# A helical minibinder against a PFL_4695 family protein

The target was an integrating conjugative element protein of the PFL_4695 family from Pseudomonas borbori, possibly a single domain of it.

Target sequence: MLPVSSALLSPGNIAPRALNMPGLRPFFLLGGDPRSLSWLRENAARLRAMGAVGLAVEVADSEALSRIRATAPDLVIVPVNGDDIAARLRISHYPVLVTATRLDQ

The starting design was a helical minibinder of 87 residues: SEHEAFIVNFLTLIQKLLSFMREEGYSEEELEMFREAGREYEREFSEEPPPPEEREEYEDLFRNWPNNEGERRRLIRRFLRRARRRR

Predicted structure:
């Protein structure tokens, strides 16, 4: 259901961090903001190669979702409240890529 | 840990299923019931992961997405049944 909002997350910088989460499927968090869209364009090939699922955590309406999806049309991107995931992984900002071994921008 | 990874994967799966339910026209009541069941499962699984066969069920949903609509609907029905039993 749109809109989707995530109170614990905002656009910003994240320092890279090692993870030890064997079996975690790669995913990324983003919004409809310019930083997220630039990042998505720059990283689309990498995200596709690893099969990462996109979680759009701040999406005002269907037009915003369409803009995000159009930026990388071959990726699976779903609108979600990201607060539970953010809390478990201690994440405050997006965009961010999370894999079994690391979390970075 | 593998347990933490399972929980995060499970939360991601729940969100993918909610998105599917919205697209397929499930009612707001059904969405909320599914969320309620998901939260209860998350609490239980945080204390102790589900048996291997149930973990594999969730993994198969991820692996076979989007070619698994029947399996999605079956899992959704199971969650809704759980939520109904609490009413």

The site on the target combined nonpolar strand residues (including F27, L55 and V78), a helix bearing D84, I85, R88 and L89, and loops containing M1, N20 to R25, and V80. The binder laid helix 1 across this surface, with helix 2 beside target R88 and helix 3 beside target R25.

All structures and effects on binding described here were computed, and none has been tested by experiment. Each step changed binder residues in the best design so far, called the parent, and was compared with it.

## The start of helix 1 and the flanking helices

Step 1, E4P/E42V, ranked far worse than the starting design. Binder E4 had only grazed target M21, while E42 in helix 2 had formed a salt bridge with target R88. The variant could not be placed on the target with confidence. Proline lacks a backbone NH and valine is a poor helix former, but this step could not separate their effects.

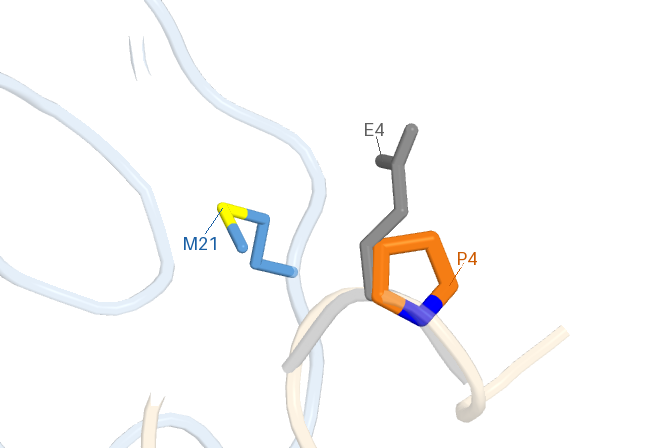
E4P, laid onto the parent's pose near target M21, with the old side chain in gray, the new one in orange and target residues in blue. Throughout, dashed lines are the polar contacts of just the one model drawn; the text follows the consensus of the predictions, so the two can differ.

Step 2, E42A, was predicted to be neutral and was not kept. Binder E42 had paired with target R88 but also sat near the like-charged target D84, whereas alanine made no lasting contact. Losing an attraction and a repulsion together may have evened out.

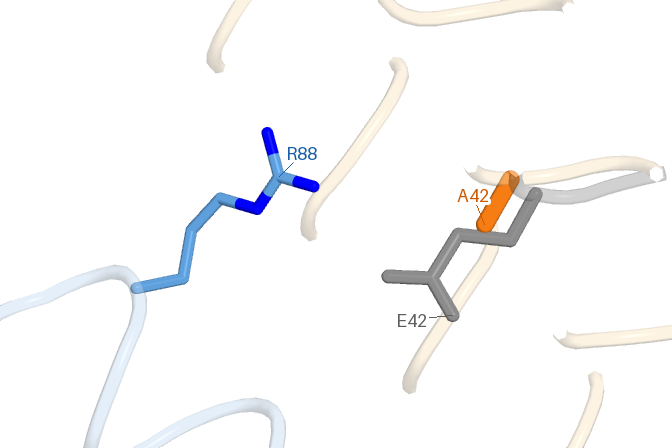
E42A beside target R88.

Step 3, A5G/E59L, was predicted to bind better and became the parent. Binder A5 had packed against target M21 and L24, but glycine only brushed that loop. In helix 3, L59 traded the glutamate's salt bridge with target R25 for packing against it, a reminder that arginine has a nonpolar stem. Binder E4 now rested on target M21, and binder V8 lost contact with target L89. Neither change was tried alone, so neither could claim the gain.

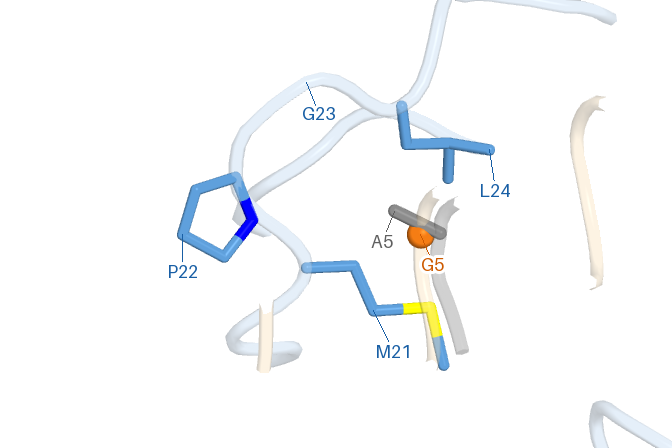
A5G beside target M21, P22, G23 and L24.

Step 4, E2F/E4F, ranked much worse. The binder's glutamates had lain against target P22 and M21, respectively, and with phenylalanines in their place no reliable pose emerged. Nonpolar neighbors on the target evidently did not guarantee that aromatic rings would fit.

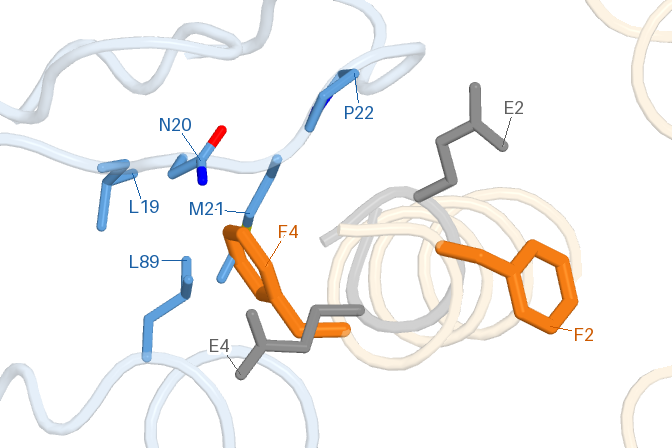
E2F/E4F, laid onto the parent's pose near target N20, M21 and P22.

## Helix 1 along the target's M1 and V80 loops

Step 5, R22I, was predicted to be deleterious. Binder R22 had packed on target M1 and hydrogen-bonded to the backbone of target P79. Isoleucine kept the packing but could not donate that bond, suggesting that a long side chain with a polar tip suited this spot better.

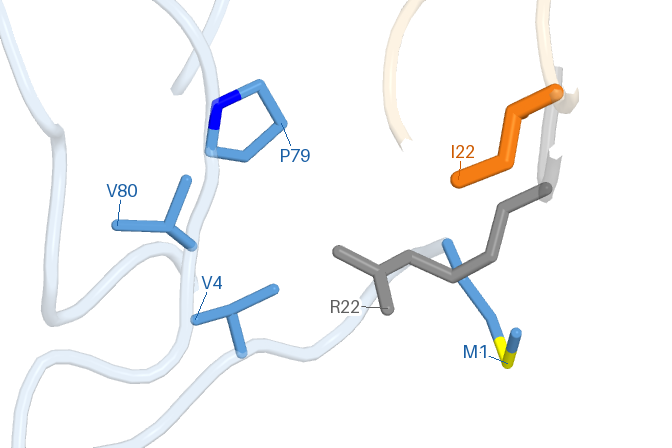
R22I with target M1, V4, P79 and V80.

Step 6, Q15E, improved predicted binding and joined the parent. Like the glutamine, binder E15 packed on target V80, but it also brought a negative charge close to target D84, which would normally be unfavorable. However, binder R35 and R39 in helix 2 now formed salt bridges with D84. The glutamate may have helped position these arginines, so the benefit was plausibly indirect.

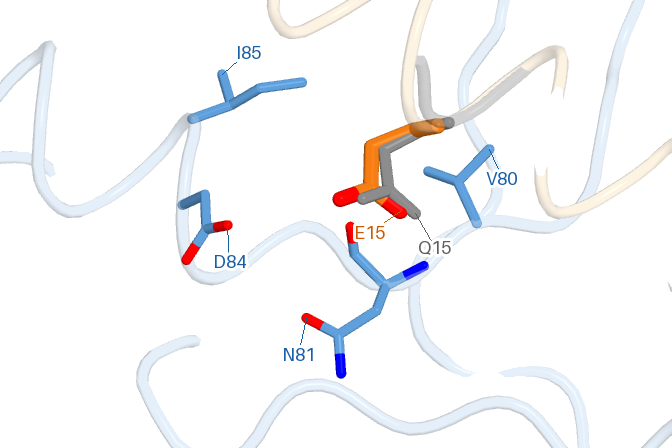
Q15E with target V80, N81, D84 and I85.

## Around the target's M21 to R25 loop

Step 7, F62Y, left predicted binding unchanged, and the parent stayed. Either ring, projecting from binder helix 3, lay against target R25. Aromatic faces pack well on arginine, and the added hydroxyl found no new partner on the target.

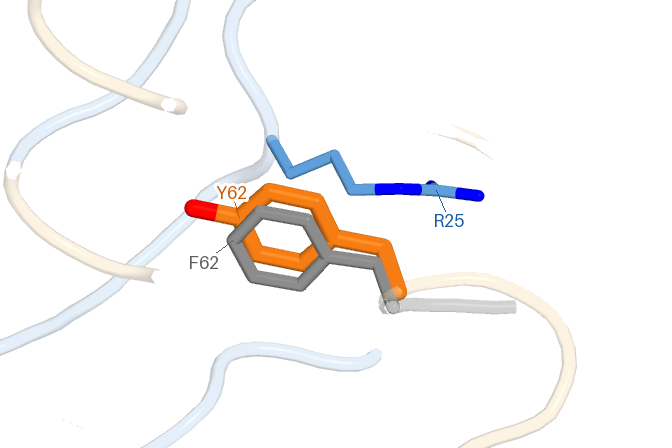
F62Y against target R25.

Step 8, E4L, was predicted to be very harmful. Binder E4 had packed on target M21, and leucine might have seemed a natural partner for methionine, yet the model gave no dependable pose. This change alone was enough to unsettle the prediction, so position 4 may also have contributed in steps 1 and 4. Glutamate near a helix's N-terminus can stabilize it, which offered a possible reason.

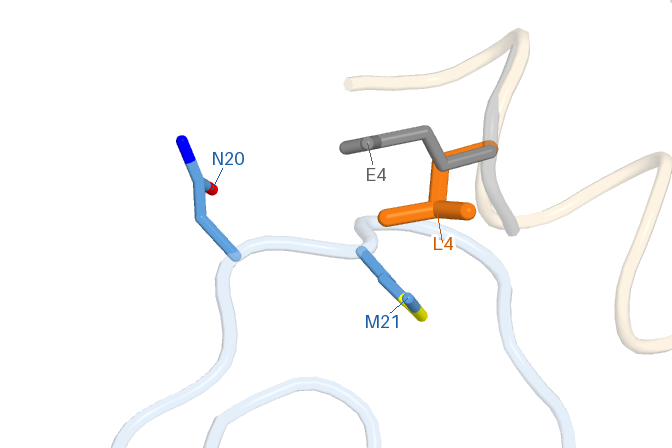
E4L, laid onto the parent's pose near target N20 and M21.

Step 9, N9D, ranked about level with the parent and was set aside. Binder N9 had hydrogen-bonded to the backbone of target G23 and R25. Aspartate, whose side chain accepts hydrogen bonds but does not normally donate them, kept the bond to R25 and the packing on target L24 and R25, but lost the bond to G23. Binder R63 also came close to the like-charged R25. These shifts had little net effect.

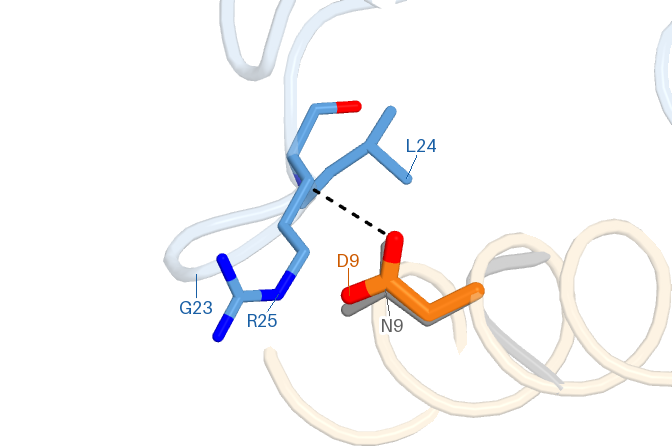
N9D with target G23, L24 and R25.

## The length of helix 1 and the target's strands

Step 10, E23Q, was predicted to be harmless but no improvement, so it was not retained. Binder E23, toward the far end of helix 1, had packed on target M1, which glutamine only skimmed. Neither the charge nor this peripheral contact appeared to matter much.

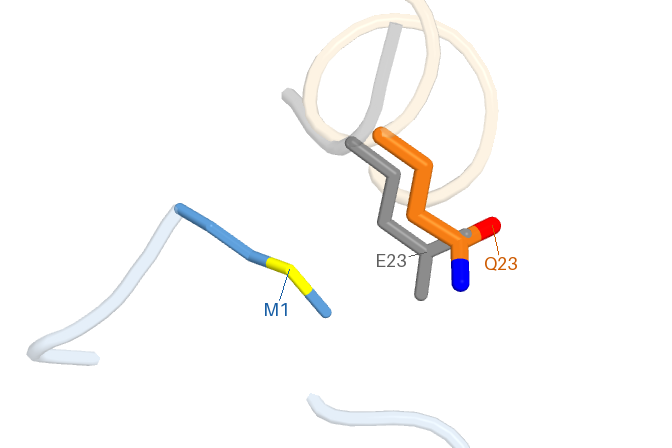
E23Q near target M1.

Step 11, L11M, was predicted to be neutral, leaving the parent in place. Both binder side chains packed against D84, I85 and R88 on the target's helix, and binder V8 regained contact with target L89. A flexible nonpolar residue of similar size seemed able to do the same job as leucine.

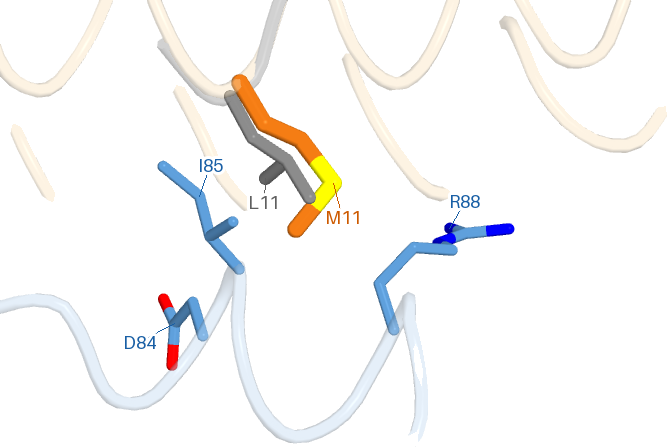
L11M against target D84, I85 and R88.

Step 12, E15F, sharply reduced predicted binding. The binder's new ring kept the contact with target V80 and reached target L55 and I85, while binder S19 met target V78. However, binder V8 lost target M21, binder L11 lost target D84, and binder T12 lost target L55. The bulky ring probably made room for itself by shifting helix 1, at the expense of packing elsewhere.

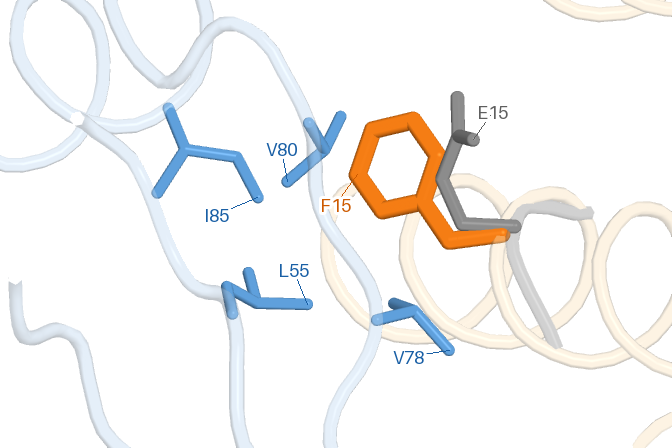
E15F, with the old binder laid onto the new pose, among target L55, V78, V80 and I85.

Step 13, R22F, ranked far below the parent. Arginine and phenylalanine both packed on target M1, but farther along the helix binder V8, L11 and T12 lost their contacts with target M21, R88 and L55, respectively. In this parent, R22 had shown no hydrogen bond to target P79, so that bond could not fully explain the preference for arginine. Its flexibility or charge may have helped the helix sit properly.

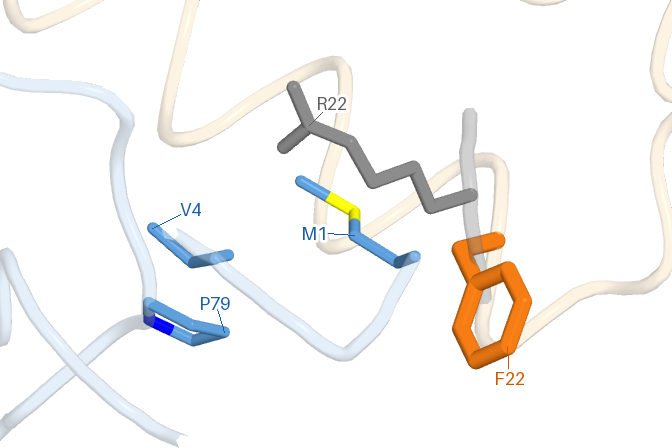
R22F with target M1, V4 and P79.

Step 14, E2W/T12L, was predicted to bind worse. Binder E2 had packed on target P22, which tryptophan hardly reached. Binder T12 had touched target L55, and leucine extended this to target F27 and I85. The wider nonpolar contact did not produce a better design, but either change, or both, could have been responsible.

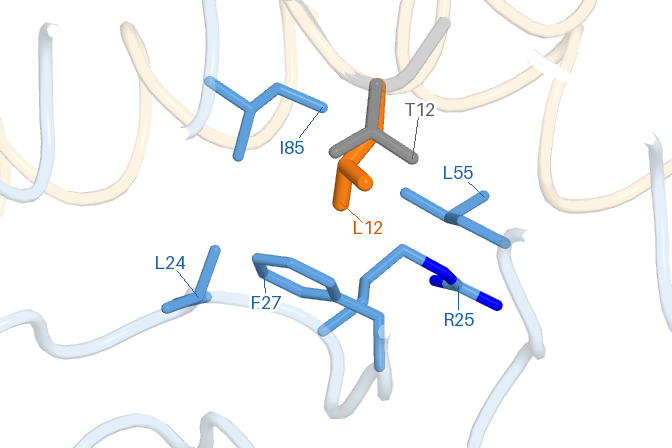
T12L with target L24, F27, L55 and I85.

Step 15, E4D, left predicted binding essentially unchanged and was not adopted. Binder D4 rested on target M21 as the glutamate had. Since every variant with proline, phenylalanine or leucine here had lacked a credible pose, acidity or polarity seemed more important than side-chain length.

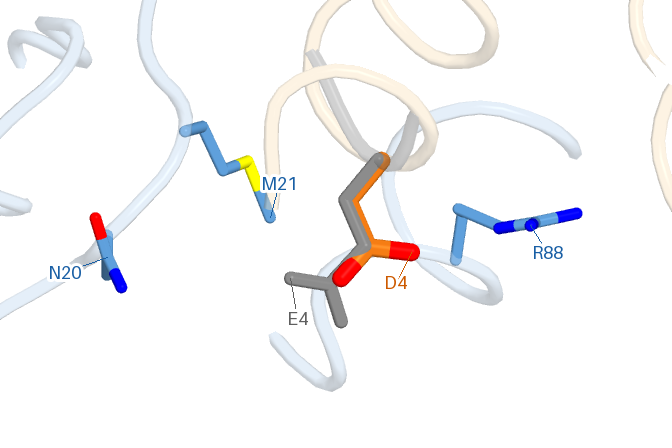
E4D with target N20, M21 and R88.

Step 16, N9D/R22I, was predicted to be strongly deleterious. Binder D9 kept a hydrogen bond to the backbone of target R25 but lost both its packing on R25 and the bond to target G23, while binder I22 still touched target M1. Elsewhere, binder R35 lost its salt bridge to target D84, binder R63 approached target R25, and binder E15 met target N81. Alone, N9D had been neutral and R22I harmful, the latter in an earlier parent. Weakening widely separated parts of helix 1 may have compounded the cost.

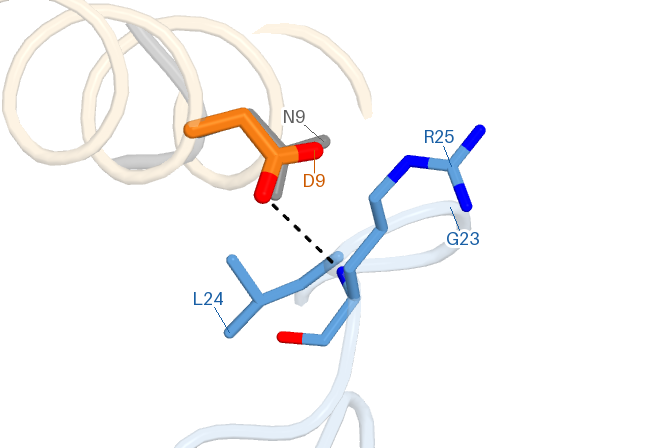
N9D beside target G23, L24 and R25.

Step 17, T12V, was predicted to be beneficial and was carried forward. Binder V12 kept the threonine's contact with target L55 and added target F27, while binder V8 again packed on target L89. Valine has nearly the shape of threonine, with a methyl in place of the hydroxyl. It probably matched this nonpolar patch better without demanding extra room.

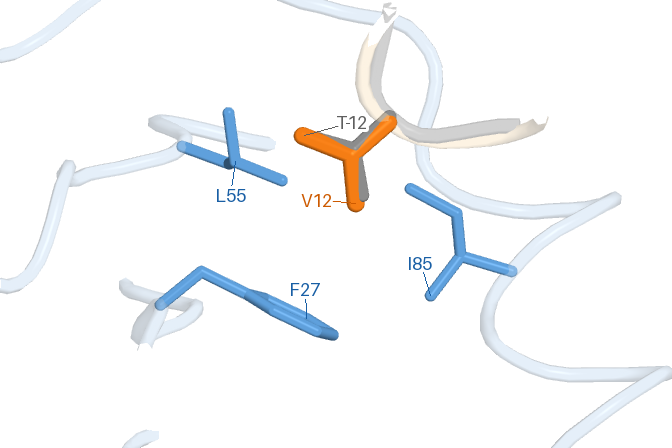
T12V with target F27, L55 and I85.

## The whole interface

The best design combined A5G/T12V/Q15E/E59L. It ranked far better than the starting design, and its interface was modeled with confidence.

Final sequence: SEHEGFIVNFLVLIEKLLSFMREEGYSEEELEMFREAGREYEREFSEEPPPPEEREEYLDLFRNWPNNEGERRRLIRRFLRRARRRR

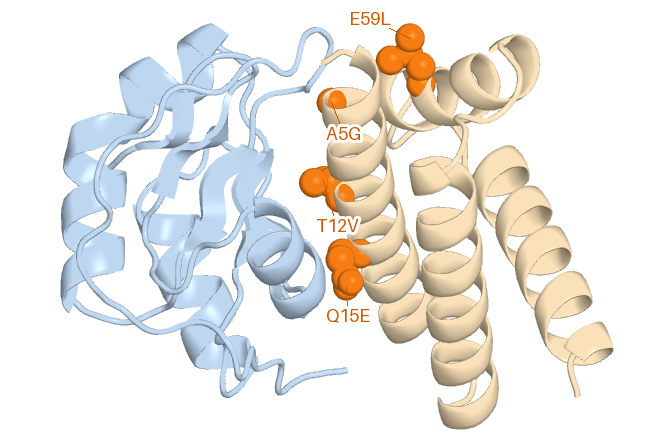
The final complex, with the target in pale blue, the binder in pale orange and the side chains that differ from the start as orange spheres.

## What this target wants from a binder

The predictions favored a helix presenting modestly sized nonpolar side chains. Binder V8 packed on target M21, L24, F27 and L89, and binder V12 on target F27 and L55. Binder position 11 accepted leucine or methionine against target I85 and R88, with binder I7 also leaning on R88.

Around this core, the models favored glutamate at binder position 15, with binder R35 and R39 pairing with target D84. They also preferred an acidic residue at binder position 4 and arginine at 22. Binder N9 hydrogen-bonded to the target's loop backbone, and phenylalanine or tyrosine at binder position 62 covered target R25. Binder G5 and L59 were supported only as a pair, while the charges at binder positions 23 and 42 appeared dispensable.

The changes to avoid, according to the predictions, were nonpolar replacements at binder positions 4 and 22 and a bulky ring at 15. Variants with an aromatic residue at binder position 2 also ranked worse, though that change was never isolated. Added nonpolar contact seemed to help only when the rest of helix 1 kept its fit.